User: The target is regulatory protein RecX from Bacteroidota.

Target sequence: MTNQKLFNEIFSKAANYCSKSEKCNFDIFQYLKKQDYDQEIIEAVVEKLNSENYINESRYSAAFVNDKFQFSGWGKIKIAYMLGQKQIPSSIINSSLNLIDQQEYEDQLHKILKAKIKNIKTDDKSILKEKLLRFASSRGFEIENIYKIFDILGI

Starting minibinder sequence: MDEDFEKYLERFVERIRELKEENGNLTEEEIFKAFQDFLREFFFDLGSVGSGSNSSGDDSDDSKFDRLFSALYDFMREAVKRL

Modelled complex:
Amino acid sequence: MTNQKLFNEIFSKAANYCSKSEKCNFDIFQYLKKQDYDQEIIEAVVEKLNSENYINESRYSAAFVNDKFQFSGWGKIKIAYMLGQKQIPSSIINSSLNLIDQQEYEDQLHKILKAKIKNIKTDDKSILKEKLLRFASSRGFEIENIYKIFDILGI
Amino acid sequence: MDEDFEKYLERFVERIRELKEENGNLTEEEIFKAFQDFLREFFFDLGSVGSGSNSSGDDSDDSKFDRLFSALYDFMREAVKRL
Repeated sequence: MTNQKLFNEIFSKAANYCSKSEKCNFDIFQYLKKQDYDQEIIEAVVEKLNSENYINESRYSAAFVNDKFQFSGWGKIKIAYMLGQKQIPSSIINSSLNLIDQQEYEDQLHKILKAKIKNIKTDDKSILKEKLLRFASSRGFEIENIYKIFDILGI
Repeated sequence: MDEDFEKYLERFVERIRELKEENGNLTEEEIFKAFQDFLREFFFDLGSVGSGSNSSGDDSDDSKFDRLFSALYDFMREAVKRL
């Protein structure tokens, strides 16, 4: 009897939390787990939130990819890692990452590396390359794309 | 460091050793490719195991990635020097 009332209360709380900003299943799980609710009721609440479209992991993932690529300058490896930490299925992650146009992706990496070169004080091309490799890799860019930009930059 | 993490590090070192034996010398590109492959494997398994790790869910998500990357990068450079 009180289980249905408890469920409705938890669902209403979680739905309100979803209204504040886009959430994924992991976000809601952590939000409710932190309040010491049982996993079984949390899973039921999350399922209902999905069925009523308060949560949509493809929508969440696409927004995350766009935000991190456009405004944080992350490459796909780092974005995939962060979405994986939120337990987004790999099929959804891959679909969202494929929304980035390859030319746009290369242009962003080119811009980021060009700006970074200004901050590296060295005459030695070998040292410059190593520093750029470390930097771009730390942003999550793939080695193949980094070397393509190296050719464009003449280094 | 977790036992699983150490197993991944051992695999990475063994992969680098294999490449050095096959090619006699390692290019920066080969080293970084092996390193990125290692990161992908490690990050995939870390995401899969995702139990109980209280990601303190801040806007500092990238600080965890950055610290982990830096530690693994430094480890990679030391390991390559010793081979």

All structures and binding outcomes discussed here are predicted by computation, and none is measured in a laboratory. What does Asp58Glu do to the binder in round 1?

Advisor: Predicted affinity stays about the same with Asp58Glu. Position 58 lies in a binder loop, and neither the aspartate nor the longer, equally acidic glutamate keeps a lasting contact with the target. The starting design remains the reference, the best design so far.

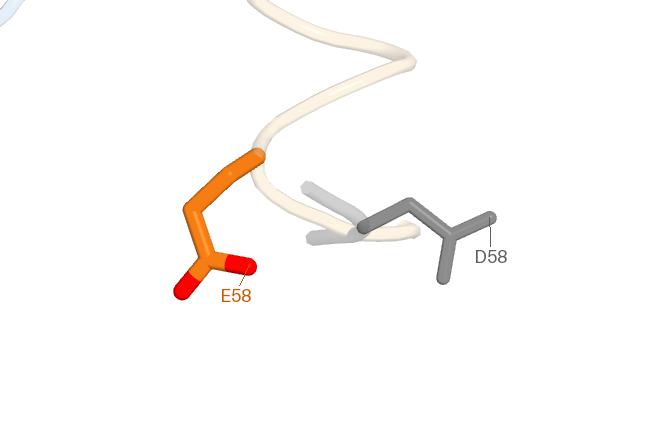
Asp58Glu, with the old side chain gray and the new one orange; target residues, blue in close-ups, are too distant to appear here. Here and below, any dashes link polar atoms that lie close in one sampled model; only those that persist from model to model count as bonds in the text.

User: Round 2 pairs Phe65Glu with Leu68Ile. What happens?

Advisor: The pair scores far below the reference and is dropped. Both positions are on binder helix 3, where Phe65 rests against the target's Lys78, Tyr81 and Met82, while Leu68 has no regular partner. The variant cannot be placed reliably, so its contacts are unknown. Putting a charge on a largely hydrophobic patch is a plausible cause, but the two mutations are not separated.

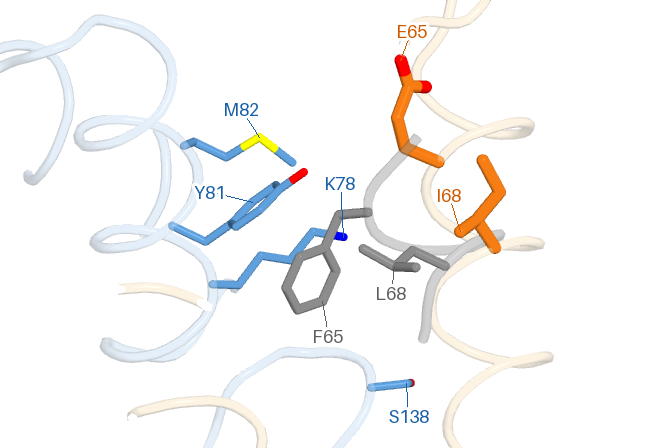
Phe65Glu and Leu68Ile overlaid on the earlier pose, with target Lys78, Tyr81, Met82 and Ser138.

User: And Ser51Ile in round 3?

Advisor: Ser51Ile scores level with the reference, which stays. Neither residue at this loop position settles against the target, so the added hydrophobic bulk apparently has nothing to cover.

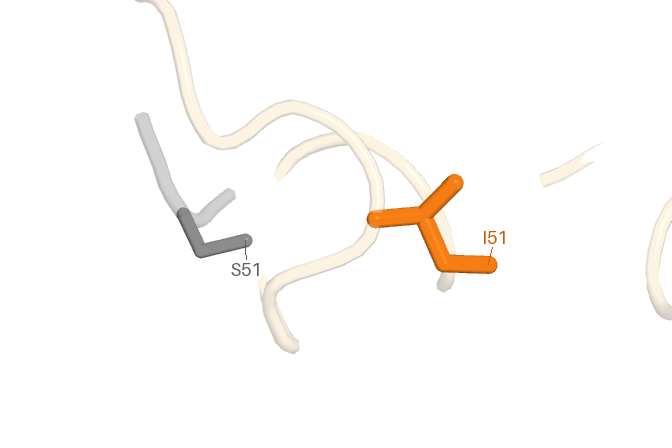
Ser51Ile, with the old binder overlaid on the new pose and no target residue in range.

User: What about Phe32Tyr with Arg40Phe in round 4?

Advisor: Predicted affinity falls, and neither helix 2 mutation is kept. Binder Phe32 lies against target Leu133, Ser137 and Ile143, and tyrosine loses the Ser137 contact. Position 40 meets target Ile77 as either residue. The binder also shifts, and its Tyr73 loses a hydrogen bond to target Glu130. The new hydroxyl, the replaced arginine or both could be responsible.

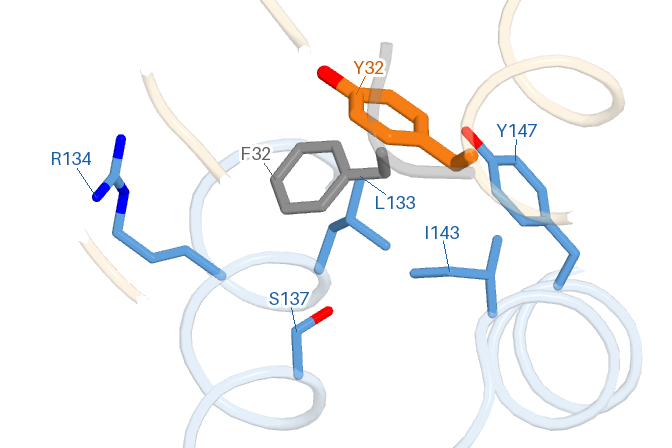
Phe32Tyr beside target Leu133, Arg134, Ser137, Ile143 and Tyr147.

User: Round 5 brings Tyr8His and Ser53Ala. How do they fare?

Advisor: This variant is predicted to bind more tightly and becomes the reference. Position 8, on binder helix 1, has no lasting target contact before or after. In the loop, Ala53 just grazes target Gln85, where serine had no partner. Binder Asp59 also ends up near target Asp27, a pairing of like charges. These contacts do not explain the gain, and neither mutation can be credited alone.

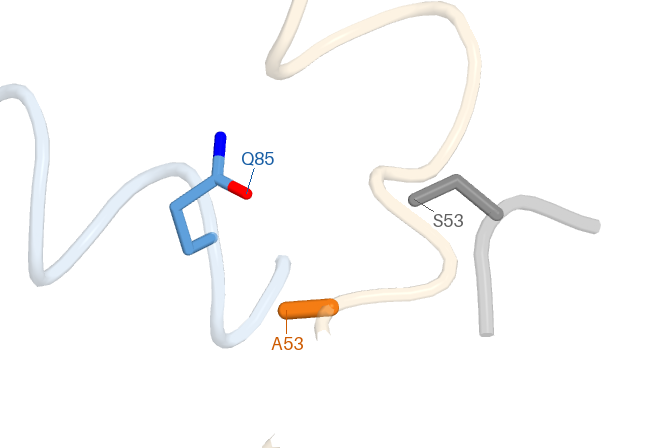
Ser53Ala near target Gln85, with the old binder overlaid on the new pose.

User: What does Phe32Trp do in round 6?

Advisor: It leaves predicted affinity essentially unchanged and is not kept. In the current reference, binder Phe32 touches target Leu133, Arg134 and Ile143. Tryptophan holds these and adds Ser137, so the site seems to have room for a larger ring. Elsewhere, binder Asp59 moves away from target Asp27, but binder Glu28 approaches target Glu130, trading one like-charge pair for another.

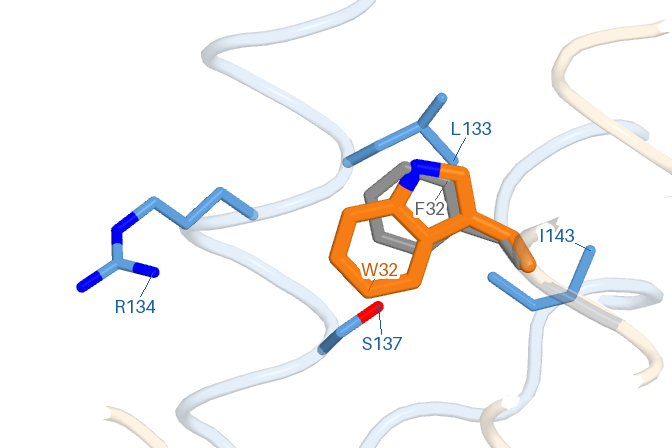
Phe32Trp among target Leu133, Arg134, Ser137 and Ile143.

User: Round 7 reverses a charge with Glu29Arg. What is the result?

Advisor: Predicted affinity rises, and Glu29Arg joins the reference. On binder helix 2, both residues lean on target Tyr147 and hydrogen-bond to it through their backbone, so direct contacts do not account for the difference. One possibility is that a positive charge better suits a neighborhood containing the target's acidic Glu144.

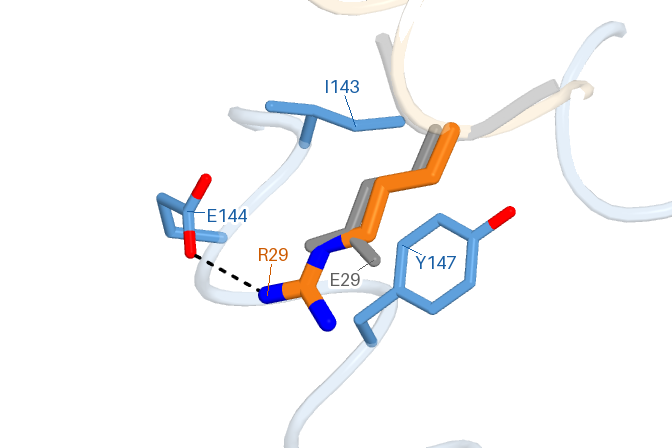
Glu29Arg with target Ile143, Glu144 and Tyr147.

User: How about Arg40Phe plus Phe65Leu in round 8?

Advisor: The variant is predicted to bind much more weakly, so the reference stands. Binder Phe40 reaches beyond target Ile77 to Ala80 and Leu97, and binder Leu65 adds target Trp74 and Met82 to Lys78 and Tyr81. Meanwhile, binder Asp59 lets go of target Tyr60 and Phe64. Touching more residues need not mean a better fit. Losing the ring at 65 or the charge at 40 may matter, but this round cannot tell which.

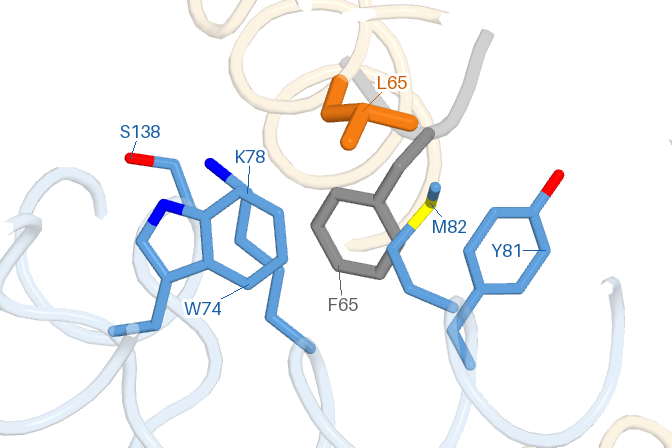
Phe65Leu with target Trp74, Lys78, Tyr81, Met82 and Ser138.

User: Round 9 tries Phe32Trp again, now alongside Arg29. How does it compare?

Advisor: Once more it scores about even with the reference and is left out. Tryptophan again adds target Ser137 to the phenylalanine's contacts, while neighboring binder Lys33 comes off target Ile143. The larger ring appears tolerated in both backgrounds.

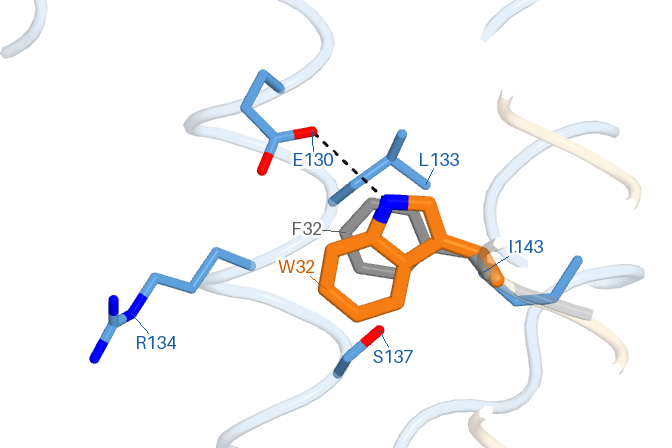
Phe32Trp with target Glu130, Leu133, Arg134, Ser137 and Ile143.

User: And Asn54Gln in round 10?

Advisor: No real change in affinity is expected, and the reference stays. In the binder loop, Asn54 brushes target Phe26 and Gln30, while the longer glutamine brushes Phe26 and Lys86. Binder Ser60 loses its hydrogen bond to target Lys68 at no evident cost.

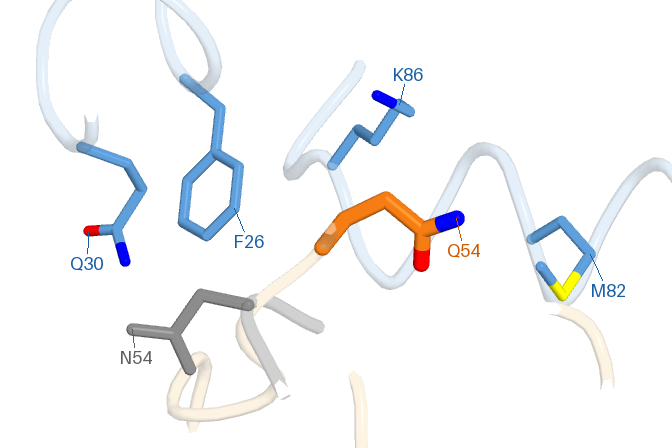
Asn54Gln near target Phe26, Gln30, Met82 and Lys86.

User: What follows from Arg77Tyr in round 11?

Advisor: Predicted affinity falls sharply, so arginine is retained. Arg77, on binder helix 3, has no persistent target contact, and tyrosine only skims target Glu130. Farther away, binder Phe43 leaves target Ile77, and binder Asp59 loses its salt bridge to target Lys86. Removing a positive charge near Glu130 might contribute, but the local contacts do not explain so large a drop.

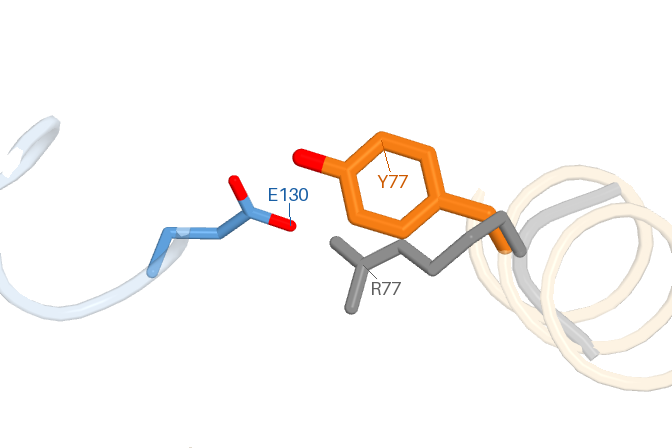
Arg77Tyr beside target Glu130.

User: Round 12 is Tyr73Phe. What does that do?

Advisor: Tyr73Phe is expected to reduce affinity and is discarded. Either ring on binder helix 3 lies against target Arg134, but phenylalanine lacks the hydroxyl that hydrogen-bonds to target Glu130. That loss is the likeliest cause, and a new salt bridge from binder Asp74 to target Arg134 does not make up for it.

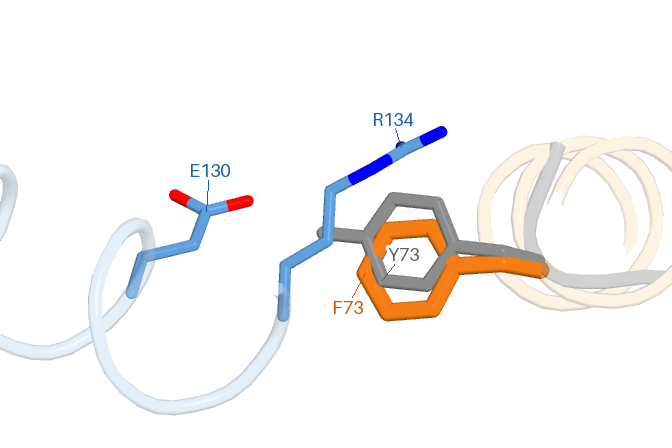
Tyr73Phe with target Glu130 and Arg134.

User: What about Arg29Glu together with Phe65Met in round 13?

Advisor: They score far below the reference, and neither is kept. Binder Arg29 sits against target Tyr147 and binder Phe65 against target Lys78 and Tyr81, but the variant has no trustworthy pose to compare. It undoes the favorable mutation of round 7 and replaces a flat ring with a flexible chain, so both changes may contribute.

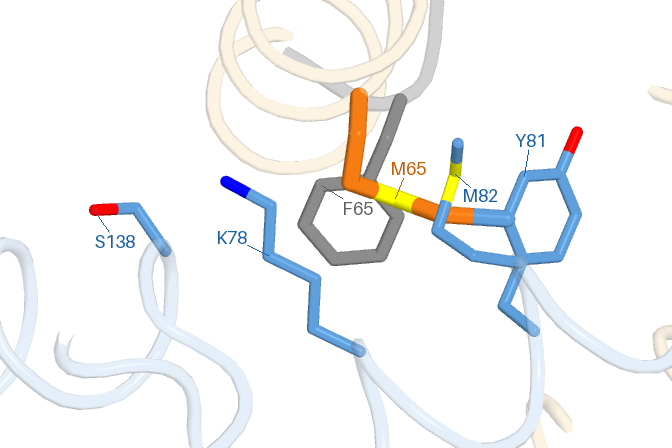
Phe65Met with target Lys78, Tyr81, Met82 and Ser138.

User: How does Phe69His fare in round 14?

Advisor: It is predicted to bind more weakly, leaving the reference as it is. Phe69, on binder helix 3, covers target Ser137 and Ser138. Histidine keeps both contacts and adds hydrogen bonds to Ser137 and the backbone of Ser138. Burying a polar ring means stripping away its water, and these bonds may not repay that cost.

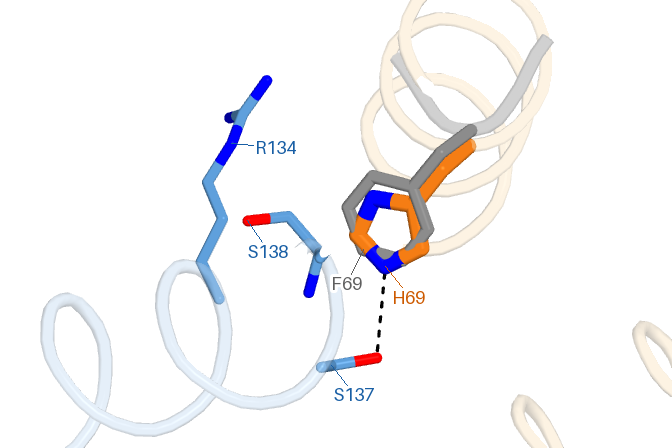
Phe69His against target Arg134, Ser137 and Ser138.

User: And Phe69Leu, at the same position, in round 15?

Advisor: Predicted affinity falls steeply, and Phe69 stays. Leucine touches target Ser138 but no longer Ser137, and binder Asp59 loses target Tyr60 and Phe64. New salt bridges from binder Asp74 and Arg77 to target Arg134 and Glu130, respectively, do not compensate. Since histidine costs less, a flat ring seems to matter more here than hydrophobicity alone.

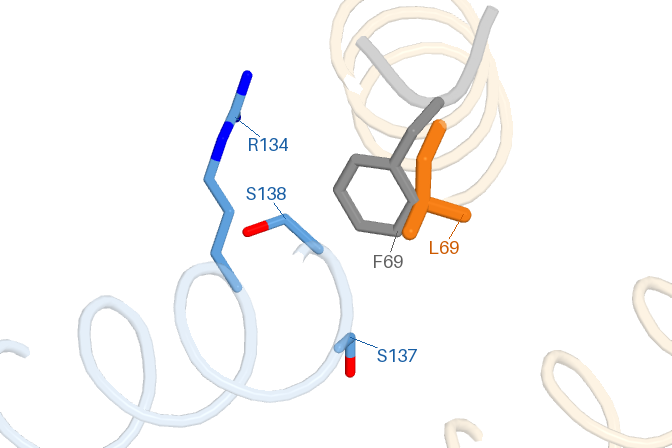
Phe69Leu against target Arg134, Ser137 and Ser138.

User: Round 16 makes Phe44Glu. What happens?

Advisor: Predicted affinity hardly moves, and the reference is unchanged. Both residues on binder helix 2 only graze target Ser90, which may be why such different chemistry is tolerated. Binder Asp59 loses target Tyr60 and Phe64 here too, so that loss alone is unlikely to explain rounds 8 and 15.

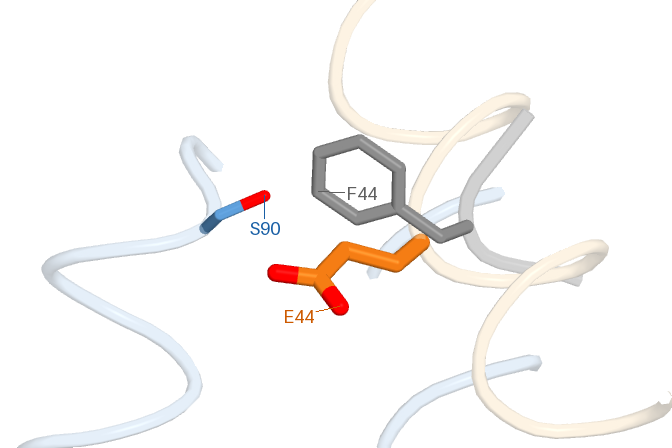
Phe44Glu near target Ser90.

User: What does Gly47Asn do in round 17?

Advisor: Gly47Asn is expected to enhance affinity and enters the reference. Glycine, on binder helix 2, makes only glancing contact with target Gly84 and Gln85. Asparagine nestles against Gly84 and hydrogen-bonds to Gln85 and the backbone of target Tyr81. Binder Lys64 also gains a hydrogen bond to Gln85. The small amide probably fills a gap while satisfying the polar groups around it.

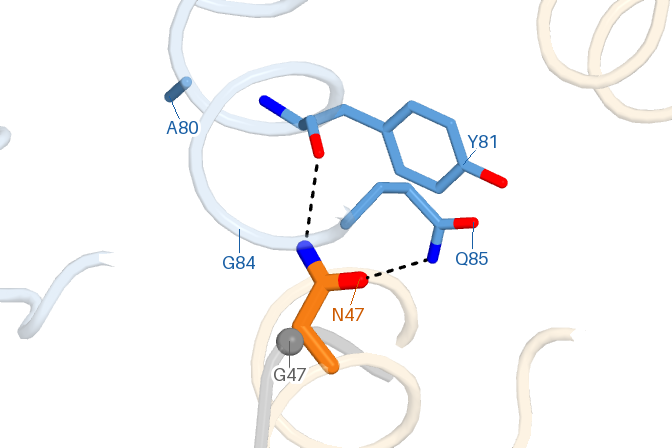
Gly47Asn with target Ala80, Tyr81, Gly84 and Gln85.

User: And Asn54Gln with Leu68Ile in round 18?

Advisor: The pair scores on a par with the reference and is not adopted. Binder Gln54 brushes target Gln30, where Asn54 now has no steady partner, and position 68 lightly touches target Tyr81 either way. Leu68Ile looks harmless here, which points toward Phe65Glu as the trouble in round 2.

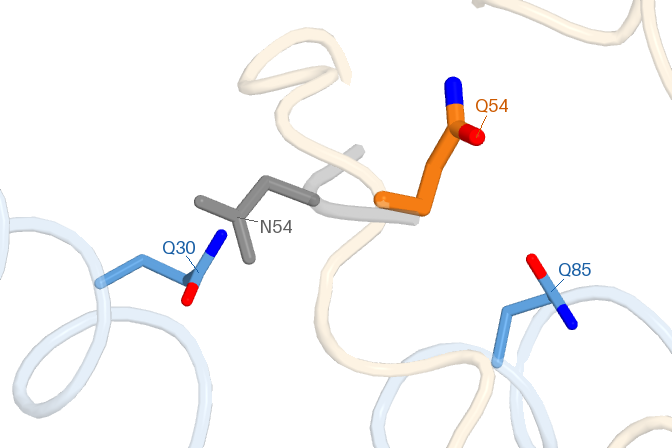
Asn54Gln near target Gln30 and Gln85.

User: What about Gln36Asp in round 19?

Advisor: Gln36Asp scores below the reference and is dropped. On binder helix 2, Gln36 fits against target Ile77, Glu142 and Ile143, hydrogen-bonding to Ser137 and the backbones of Phe141 and Ile143. Aspartate bonds to the backbones of target Ile143 and Glu144 but loses Ile77, Ser137 and Phe141. It is probably too short to span the site, and it brings a negative charge close to Glu144.

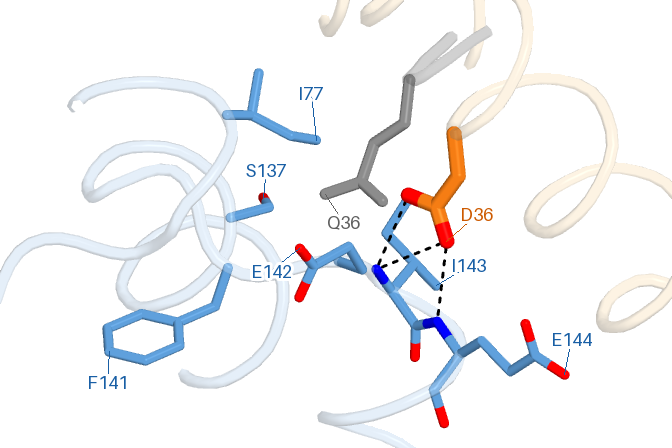
Gln36Asp with target Ile77, Ser137, Phe141, Glu142, Ile143 and Glu144.

User: Which design is best overall, and what does this target want from a binder?

Advisor: The best is the round 17 design, carrying Tyr8His, Glu29Arg, Gly47Asn and Ser53Ala. It is predicted to bind far more tightly than the start, with a confidently modelled interface.

Final sequence: MDEDFEKHLERFVERIRELKEENGNLTEREIFKAFQDFLREFFFDLNSVGSGANSSGDDSDDSKFDRLFSALYDFMREAVKRL

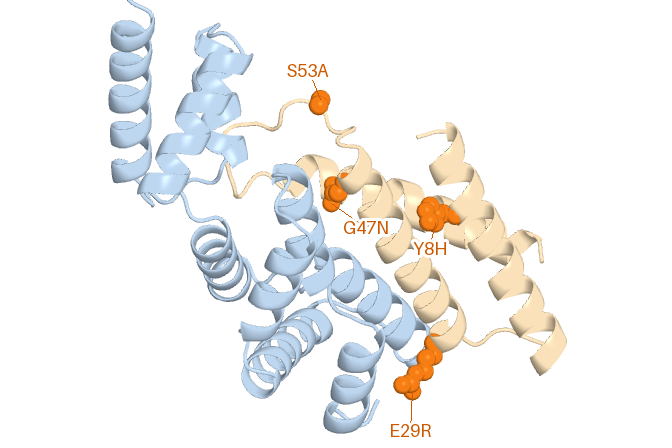
The final complex, with the target pale blue, the binder pale orange and side chains that differ from the start as orange spheres.

The predictions favor an interface carried by binder helices 2 and 3. On helix 3, they favor phenylalanine at 69 over target Ser137 and Ser138, and probably at 65 against target Lys78 and Tyr81, although 65 is never mutated alone. Tyrosine is preferred at 73, beside target Arg134, even though its bond to target Glu130 is absent from the final model. Arginine is preferred to tyrosine at 77 for unclear reasons.

On helix 2, they favor arginine at 29 by target Tyr147, phenylalanine or tryptophan at 32 against target Leu133 and Ile143, and amides that reach the target backbone: glutamine at 36 and asparagine at 47. Binder Arg40 and Phe43 both rest on target Ile77, though neither is tested alone.

The predictions argue against replacing the phenylalanines at 65 and 69, removing the hydroxyl at 73, or placing acidic residues at 29 and 36, near target Glu144. The mutations tried at binder positions 44, 51, 54 and 58, which touch the target lightly or not at all, make little predicted difference.